Notes on a nanobody for a plasmid stabilization protein

The target was a plasmid stabilization protein from Sphingobacteriaceae: MEFEIIWTKKALTTFNDRIEYLQIHFNEKEIFHFTQRVSKTLNTIKYNPLIFRKSQILNNVYNGLIIKQVSVIYRVKDDSNLIELLAFIDNRQKPNKRLS

The starting nanobody, numbered sequentially rather than by an antibody scheme, was: QVQLVESGGGSVQAGGSLRLSCAASGKIGRIFGFGWFRQAPGKEREGVAALAWLMDETYYADSVKGRFTVSLDNAKNTVYLQMNSLKPEDTALYYCAATSRLTYALLEPEAMAYWGQGTQVTVSA

Predicted structure:
């Protein structure tokens, strides 16, 4: 069963912020590698949305690993065959480093 | 930076077909979407068709839906516009464009960071 992926405003913003960071600090090979990994992860989520780690905090929310440093947080809406991308997050930097 | 080179323009009679190509080169790892735009004399540049491969989205202007198809060959970094059932109203200079930001505003010229020089399409009655 193929799910439809919807990008929230926060997912778009956080993705674009990550790309801008990469454009400033890294070369074309690393940017290309990152975007290819994003494509692969989104395709995996589309066909097997429950394969990644489930959030301990939010219902029907999962952490899709893209690269060691970056994950996409997404919500699965089974009833409508929808996947909402909520944000791209930096796995090395938590909003509160001592609380998780 | 990114260079975009259009080809495939020309003259055709109404009802005919043309296929435009746009080869992308340079720092193409920063491209997340492509658009085809057109500008007729004395008019504003308008979005015709676009795709964002990472979002798996395609968009078409209402005036071309069902007649035009945008596609991407990732291996060749080339975007195509297949134009069928052409009308005199489709006569314009056609531009390939690329965005460096992910967005749903794919047919807006303001979303595009890179532009080709254009290829002329002329459709005679």
């Amino acid at each position: 069963m193929e799910f439809e992926i919807i990008w929230t405003k926060k997912a778009l913003t956080t993705f674009n912020d990550r790309i801008e960071y990469l454009q400033i600090h890294f070369n074309e090979k690393e940017i290309f590698h990152f975007t290819q990994r994003v494509s692969k992860t989104l395709n995996t989520i589309k066909y097997n949305p429950l394969i990644f780690r489930k959030s301990q905090i939010l219902n029907n929310v999962y952490n899709g690993l893209i690269i060691k440093q970056v994950s996409v947080i997404y919500r699965v809406k089974d009833d409508s065959n929808l996947i909402e991308l909520l944000a791209f997050i930096d796995n090395r930097q938590k909003p509160n480093k001592r609380l998780s | 930076q990114v260079q975009l080179v259009e080809s495939g323009g020309g003259s055709v009679q109404a009802g005919g077909s043309l296929r435009l190509s746009c080869a992308a080169s340079g720092k193409i790892g920063r491209i997340f979407g492509f658009g085809w735009f057109r500008q007729a004399p004395g008019k504003e540049r308008e979005g015709v068709a676009a795709l964002a491969w990472l979002m798996d989205e395609t968009y078409y202007a209402d005036s071309v839906k069902g007649r035009f198809t945008v596609s991407l060959d990732n291996a060749k970094n080339t975007v195509y516009l297949q134009m069928n059932s052409l009308k005199p109203e489709d006569t314009a200079l056609y531009y390939c464009a690329a965005t460096s930001r992910l967005t749903y505003a794919l047919l807006e010229p303001e979303a595009m960071a890179y532009w080709g020089q254009g290829t002329q399409v002329t459709v005679s009655a």

All structures and binding effects here are model predictions, and experiments might show otherwise.

The first step was K27H in the binder's CDR1. Predicted affinity was neither raised nor lowered appreciably. Histidine lay against target E28 as lysine had, suggesting that the positive charge mattered little there. The starting design remained the template.

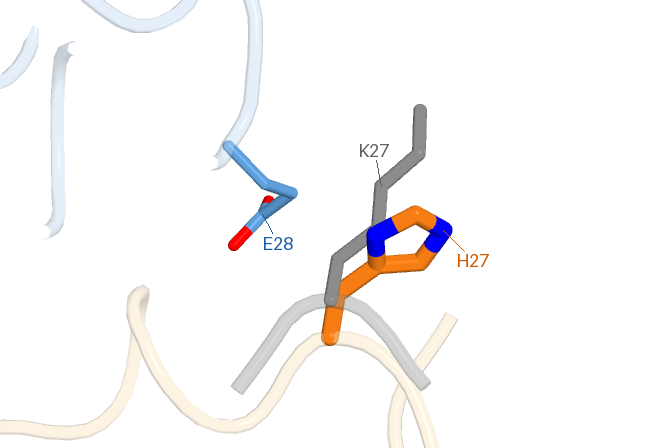
K27H beside target E28, with the old side chain gray, the new one orange and target residues blue. Only one of the repeated predictions is pictured each time, with dashes for its possible hydrogen bonds; only those that persist from model to model count as bonds in the text.

In terms of predicted binding, L102Y in CDR3 was a large setback. Tyrosine kept leucine's contacts with target W7, L12 and F15 and its backbone hydrogen bond to N16. However, binder M55 left target W7 and L12, and binder D56 lost its salt bridge to target K46. The larger ring may have pushed CDR2 away.

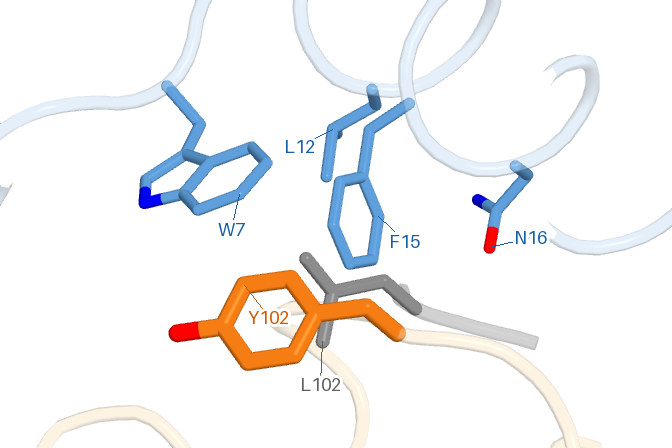
L102Y with target W7, L12, F15 and N16.

With L54E/S100D, modelled binding suffered badly, and the binder could not be placed reliably. In CDR2, L54 had rested against target F15, V38 and S39, while S100 in CDR3 had no stable partner. Burying a carboxylate in that largely nonpolar patch was a plausible cause, though the changes were not tested separately.

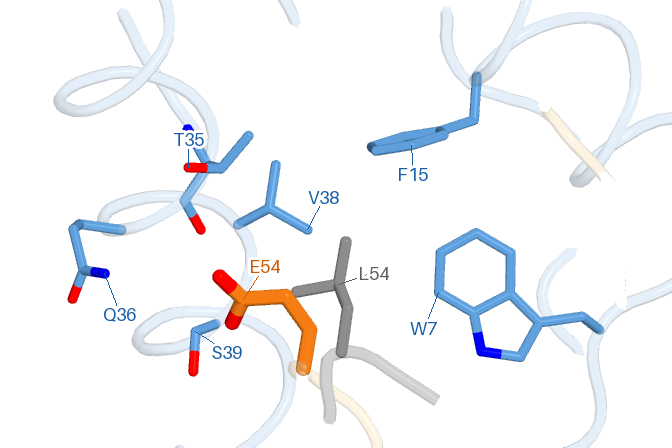
L54E, laid onto the template's pose, with target W7, F15, T35, Q36, V38 and S39.

Next came K27S/L54V, which sharply lowered predicted affinity. Again no dependable binding mode emerged. Valine may have been too short to reach target F15 and V38, but shortening binder K27 beside target E28 could also have contributed.

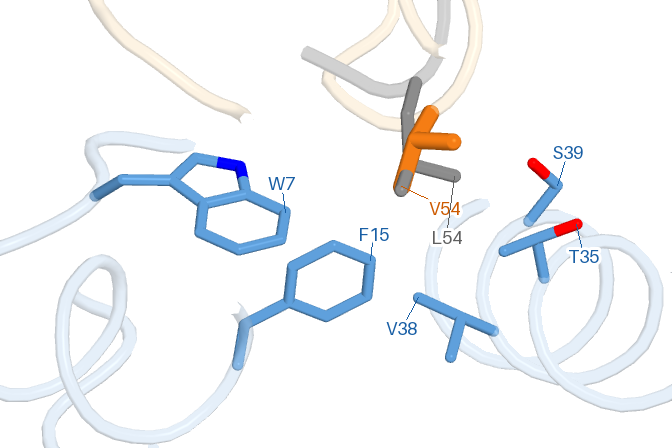
L54V with target W7, F15, T35, V38 and S39.

For computed binding, Y104W in CDR3 was a large loss. Tyrosine had touched target W7 and L12 and hydrogen-bonded to the W7 backbone. Tryptophan lost that bond and spread onto target T8 and K9. Touching more surface did not help, perhaps because the bulkier ring fitted poorly.

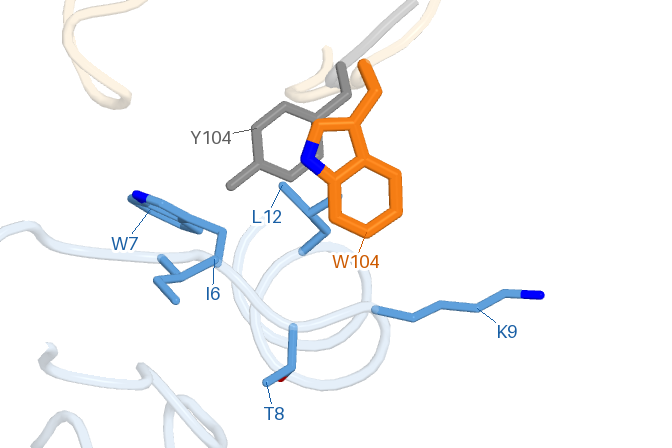
Y104W with target I6, W7, T8, K9 and L12.

Under G29L/D56N/R101I/Y104D, predicted binding suffered. Binder L29 kept glycine's backbone hydrogen bond to target E28 and added contact with E28 and F32. But N56 gave up the salt bridge to target K46, I101 only grazed target N16, and D104 lost tyrosine's hold on target W7 and scarcely reached L12. Binder E57 also sat near the like-charged target E4. The losses probably outweighed the gain, though no single change could be blamed.

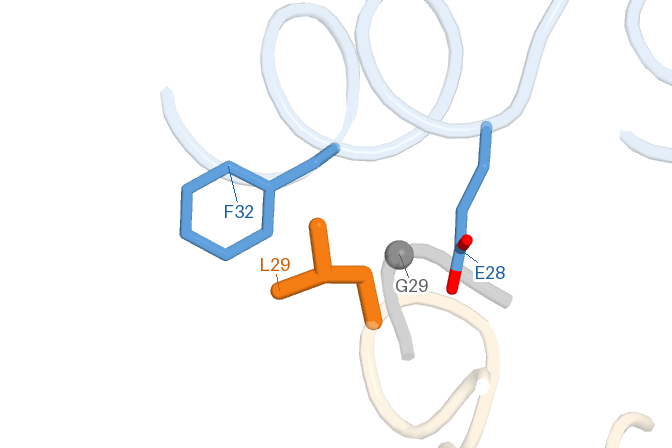
G29L with target E28 and F32.

L102D followed, and predicted affinity fell steeply. The complex no longer settled into a credible arrangement. Leucine had nestled among target W7, L12 and F15, where a short, charged side chain would probably shed water with little in return.

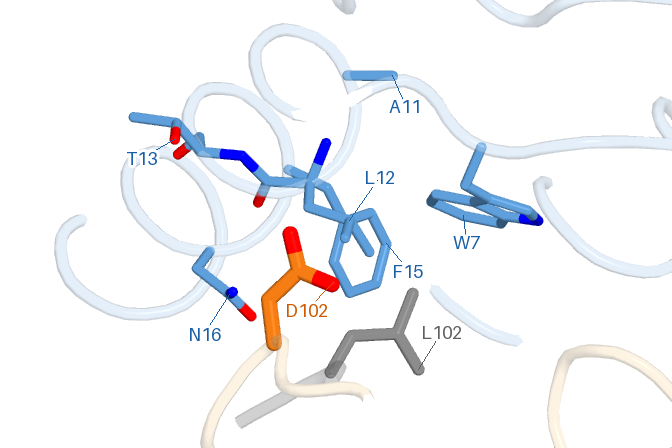
L102D, laid onto the template's pose, with target W7, A11, L12, T13, F15 and N16.

In terms of predicted binding, G29A in CDR1 was an improvement. Alanine retained the backbone hydrogen bond to target E28 and fitted against target E28, I31 and F32, while binder I28 gained its own backbone bond to E28. The methyl group likely filled a small hollow and steadied a loop that glycine had left flexible. This became the template.

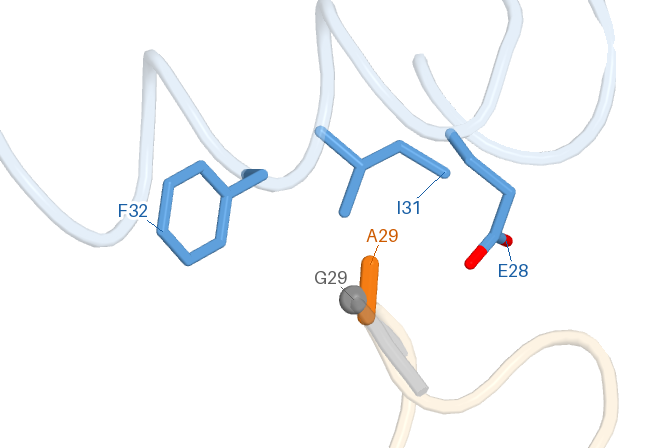
G29A with target E28, I31 and F32.

With A29I/F32I, computed binding suffered greatly. Binder I29 moved its backbone bond from target E28 to Q23 and left target F32, and binder I28 lost its bond to E28. Binder F32 had covered target F15, I19 and T35, whereas isoleucine merely brushed F15 and N16. A new salt bridge from binder R101 to target E20 did not compensate. Either beta-branched residue might have distorted CDR1.

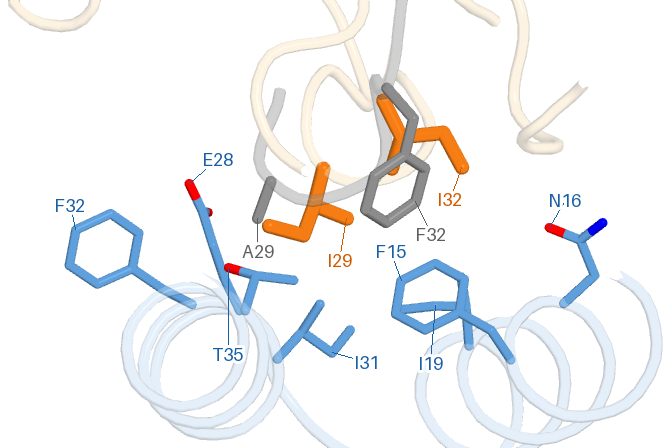
A29I/F32I with target F15, N16, I19, E28, I31, F32 and T35.

The next change, G26Y in CDR1, lowered predicted affinity. Glycine had only skimmed target E28, and tyrosine found no lasting partner. Binder K27, I28 and A29 each lost contact or bonding with E28, so the loop may have depended on glycine's backbone freedom.

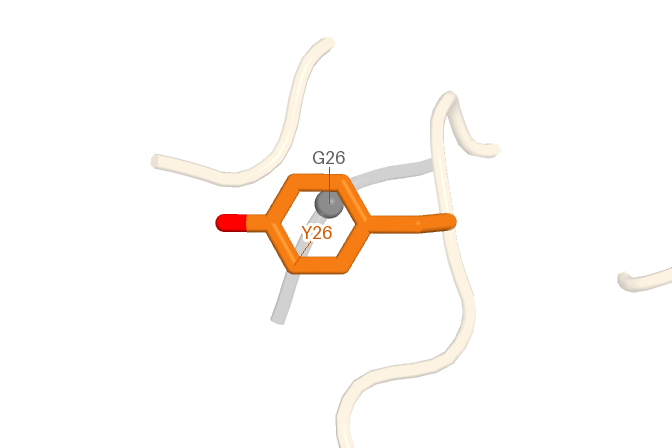
G26Y, with the old binder laid onto the new pose and no target residue close enough to draw.

For modelled binding, A29Q/L102R was a large step backward. No reliable complex was obtained. Both changes put long polar side chains at mostly nonpolar sites, position 29 by target I31 and F32, and position 102 by target W7, L12 and F15. Either could have been responsible.

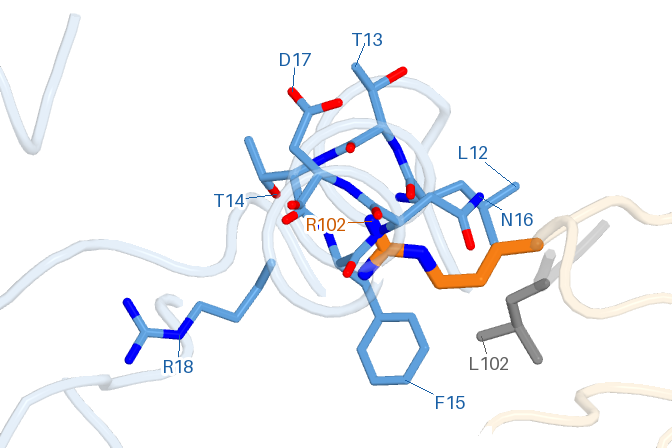
L102R, laid onto the template's pose, with target L12, T13, T14, F15, N16, D17 and R18.

With R101N in CDR3, predicted binding suffered severely. The binder's position became uncertain. Arginine had lain against target N16, a modest contact that hardly explained so large an effect, although its reach and charge near target E20 may have mattered.

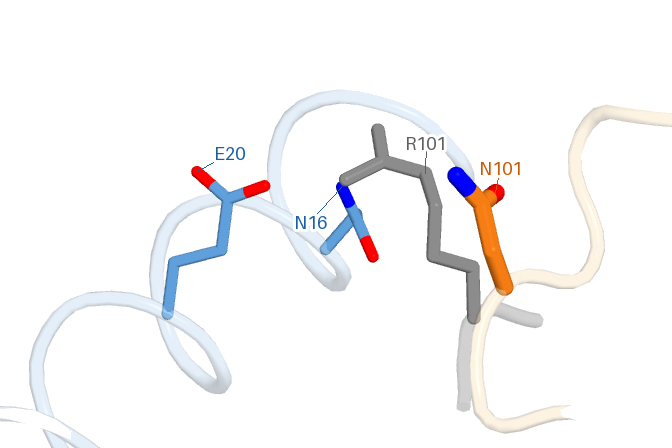
R101N with target N16 and E20.

Then came I28T/S100R, which raised predicted affinity. Binder T28 preserved the backbone bond to target E28. Serine had barely reached target I19 and Q23, whereas the longer R100 hydrogen-bonded to Q23. Binder R30 gained contact with target I19 and a salt bridge to E20, though binder A29 slipped off target F32. The new polar bonds plausibly helped, but neither change was isolated. Both entered the template.

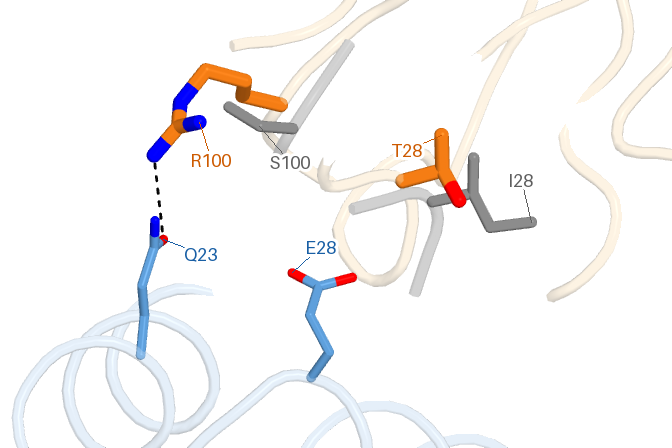
I28T/S100R with target Q23 and E28.

In terms of computed binding, R30S/T99A was neither a clear gain nor a clear loss. Binder S30 still touched and hydrogen-bonded to target Q23, but gave up arginine's contacts with I19 and I31 and its salt bridge to E20. Position 99 in CDR3 stayed off the target. Binder A29 regained target F32 and binder M55 met target L12, perhaps offsetting the losses. The template was unchanged.

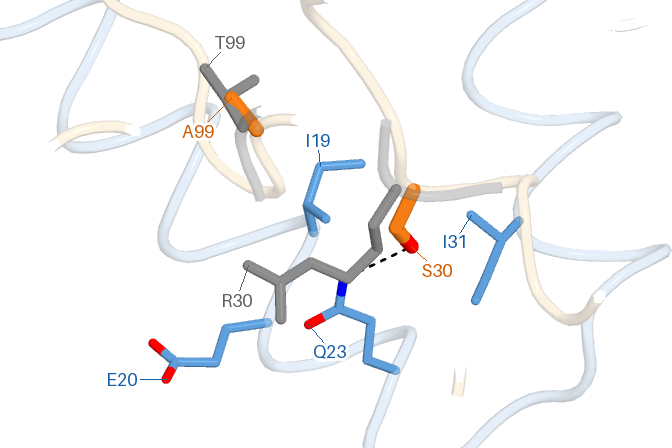
R30S/T99A with target I19, E20, Q23 and I31.

Under L102Y/Y104L, predicted binding suffered heavily. Binder Y102 again kept leucine's contacts, while L104 lost the bond to target W7 and hardly touched it. Binder L54 traded packing for a backbone bond at target S39, M55 reached target L42, and R30 left target I19 and E20. The binder seemed to have shifted, and L102Y alone had already fared poorly.

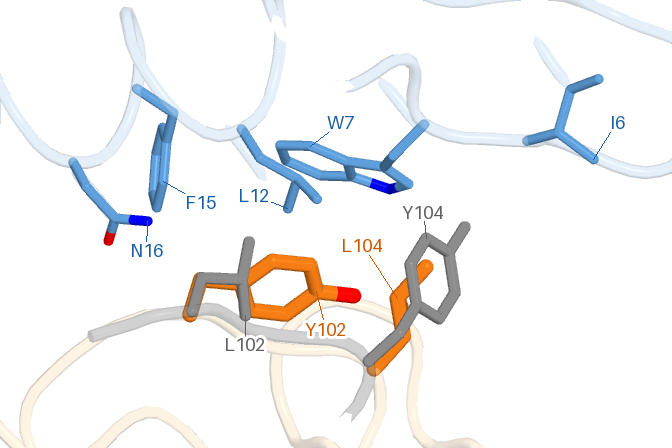
L102Y/Y104L with target I6, W7, L12, F15 and N16.

The next step, R30S/F32L/T99A/Y104N, raised predicted affinity. Binder S30 kept only its contact with target Q23, and neither A99 nor N104 engaged the target consistently. Binder L32 held target F15 and I19 but released T35, which binder W53 and L54 took up, and binder A29 returned to target F32. The smaller leucine may have let CDR2 settle closer. Since R30S/T99A had been about neutral, F32L, Y104N or their interplay with that pair likely supplied the gain. Tyrosine's bond to target W7 was apparently dispensable here. All these changes entered the template.

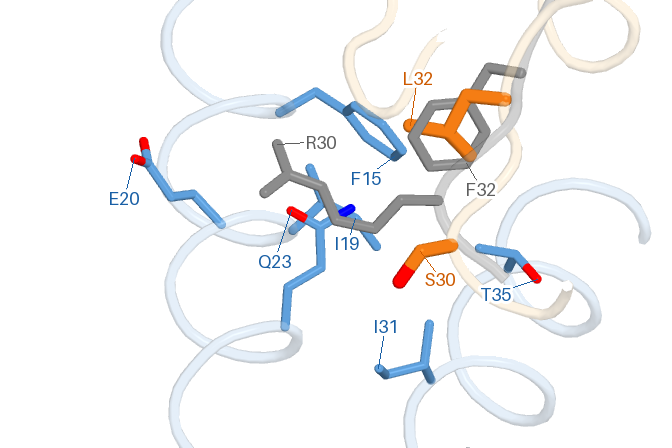
R30S/F32L with target F15, I19, E20, Q23, I31 and T35.

For predicted binding, L54Y in CDR2 was a large loss. Tyrosine touched target W7 and T35 and hydrogen-bonded to T35, but abandoned leucine's contacts with F15, V38 and S39. Binder W53 also left target T35. The ring was probably unable to fit leucine's site.

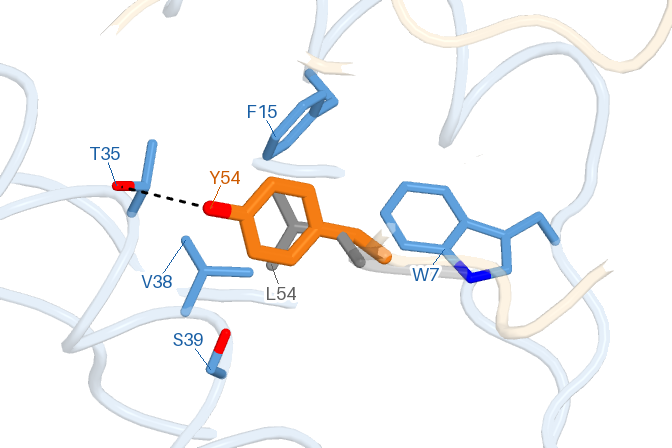
L54Y with target W7, F15, T35, V38 and S39.

The best design carried I28T/G29A/R30S/F32L/T99A/S100R/Y104N. It was predicted to bind far better than the start, with a confidently modelled interface: QVQLVESGGGSVQAGGSLRLSCAASGKTASILGFGWFRQAPGKEREGVAALAWLMDETYYADSVKGRFTVSLDNAKNTVYLQMNSLKPEDTALYYCAAARRLTNALLEPEAMAYWGQGTQVTVSA

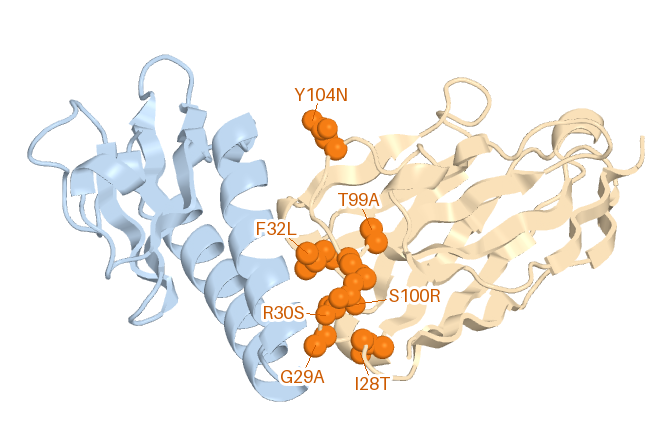
The final complex, with the target pale blue, the binder pale orange and side chains that differ from the start as orange spheres.

Overall, the predictions favored medium-sized nonpolar side chains against the target's helical face. Binder L102 covered target W7, L12 and F15, supported by binder M55. Binder L54 covered target F15, T35, V38 and S39, with binder W53 alongside, and binder L32 met target F15 and I19. In CDR1, the predictions favored glycine at 26 and a small alanine at 29, with backbone bonds to target E28.

Around that core, the favored design had arginine at binder 100 for target Q23, arginine at 101 for target N16 and E20, and aspartate at 56 for target K46, though only 101 was tested alone. Binder positions 27, 30 and 99 appeared more tolerant, and 104 needed no steady contact. The predictions argued against charged or aromatic replacements at 54 and 102, tyrosine at 26, asparagine at 101 and tryptophan at 104.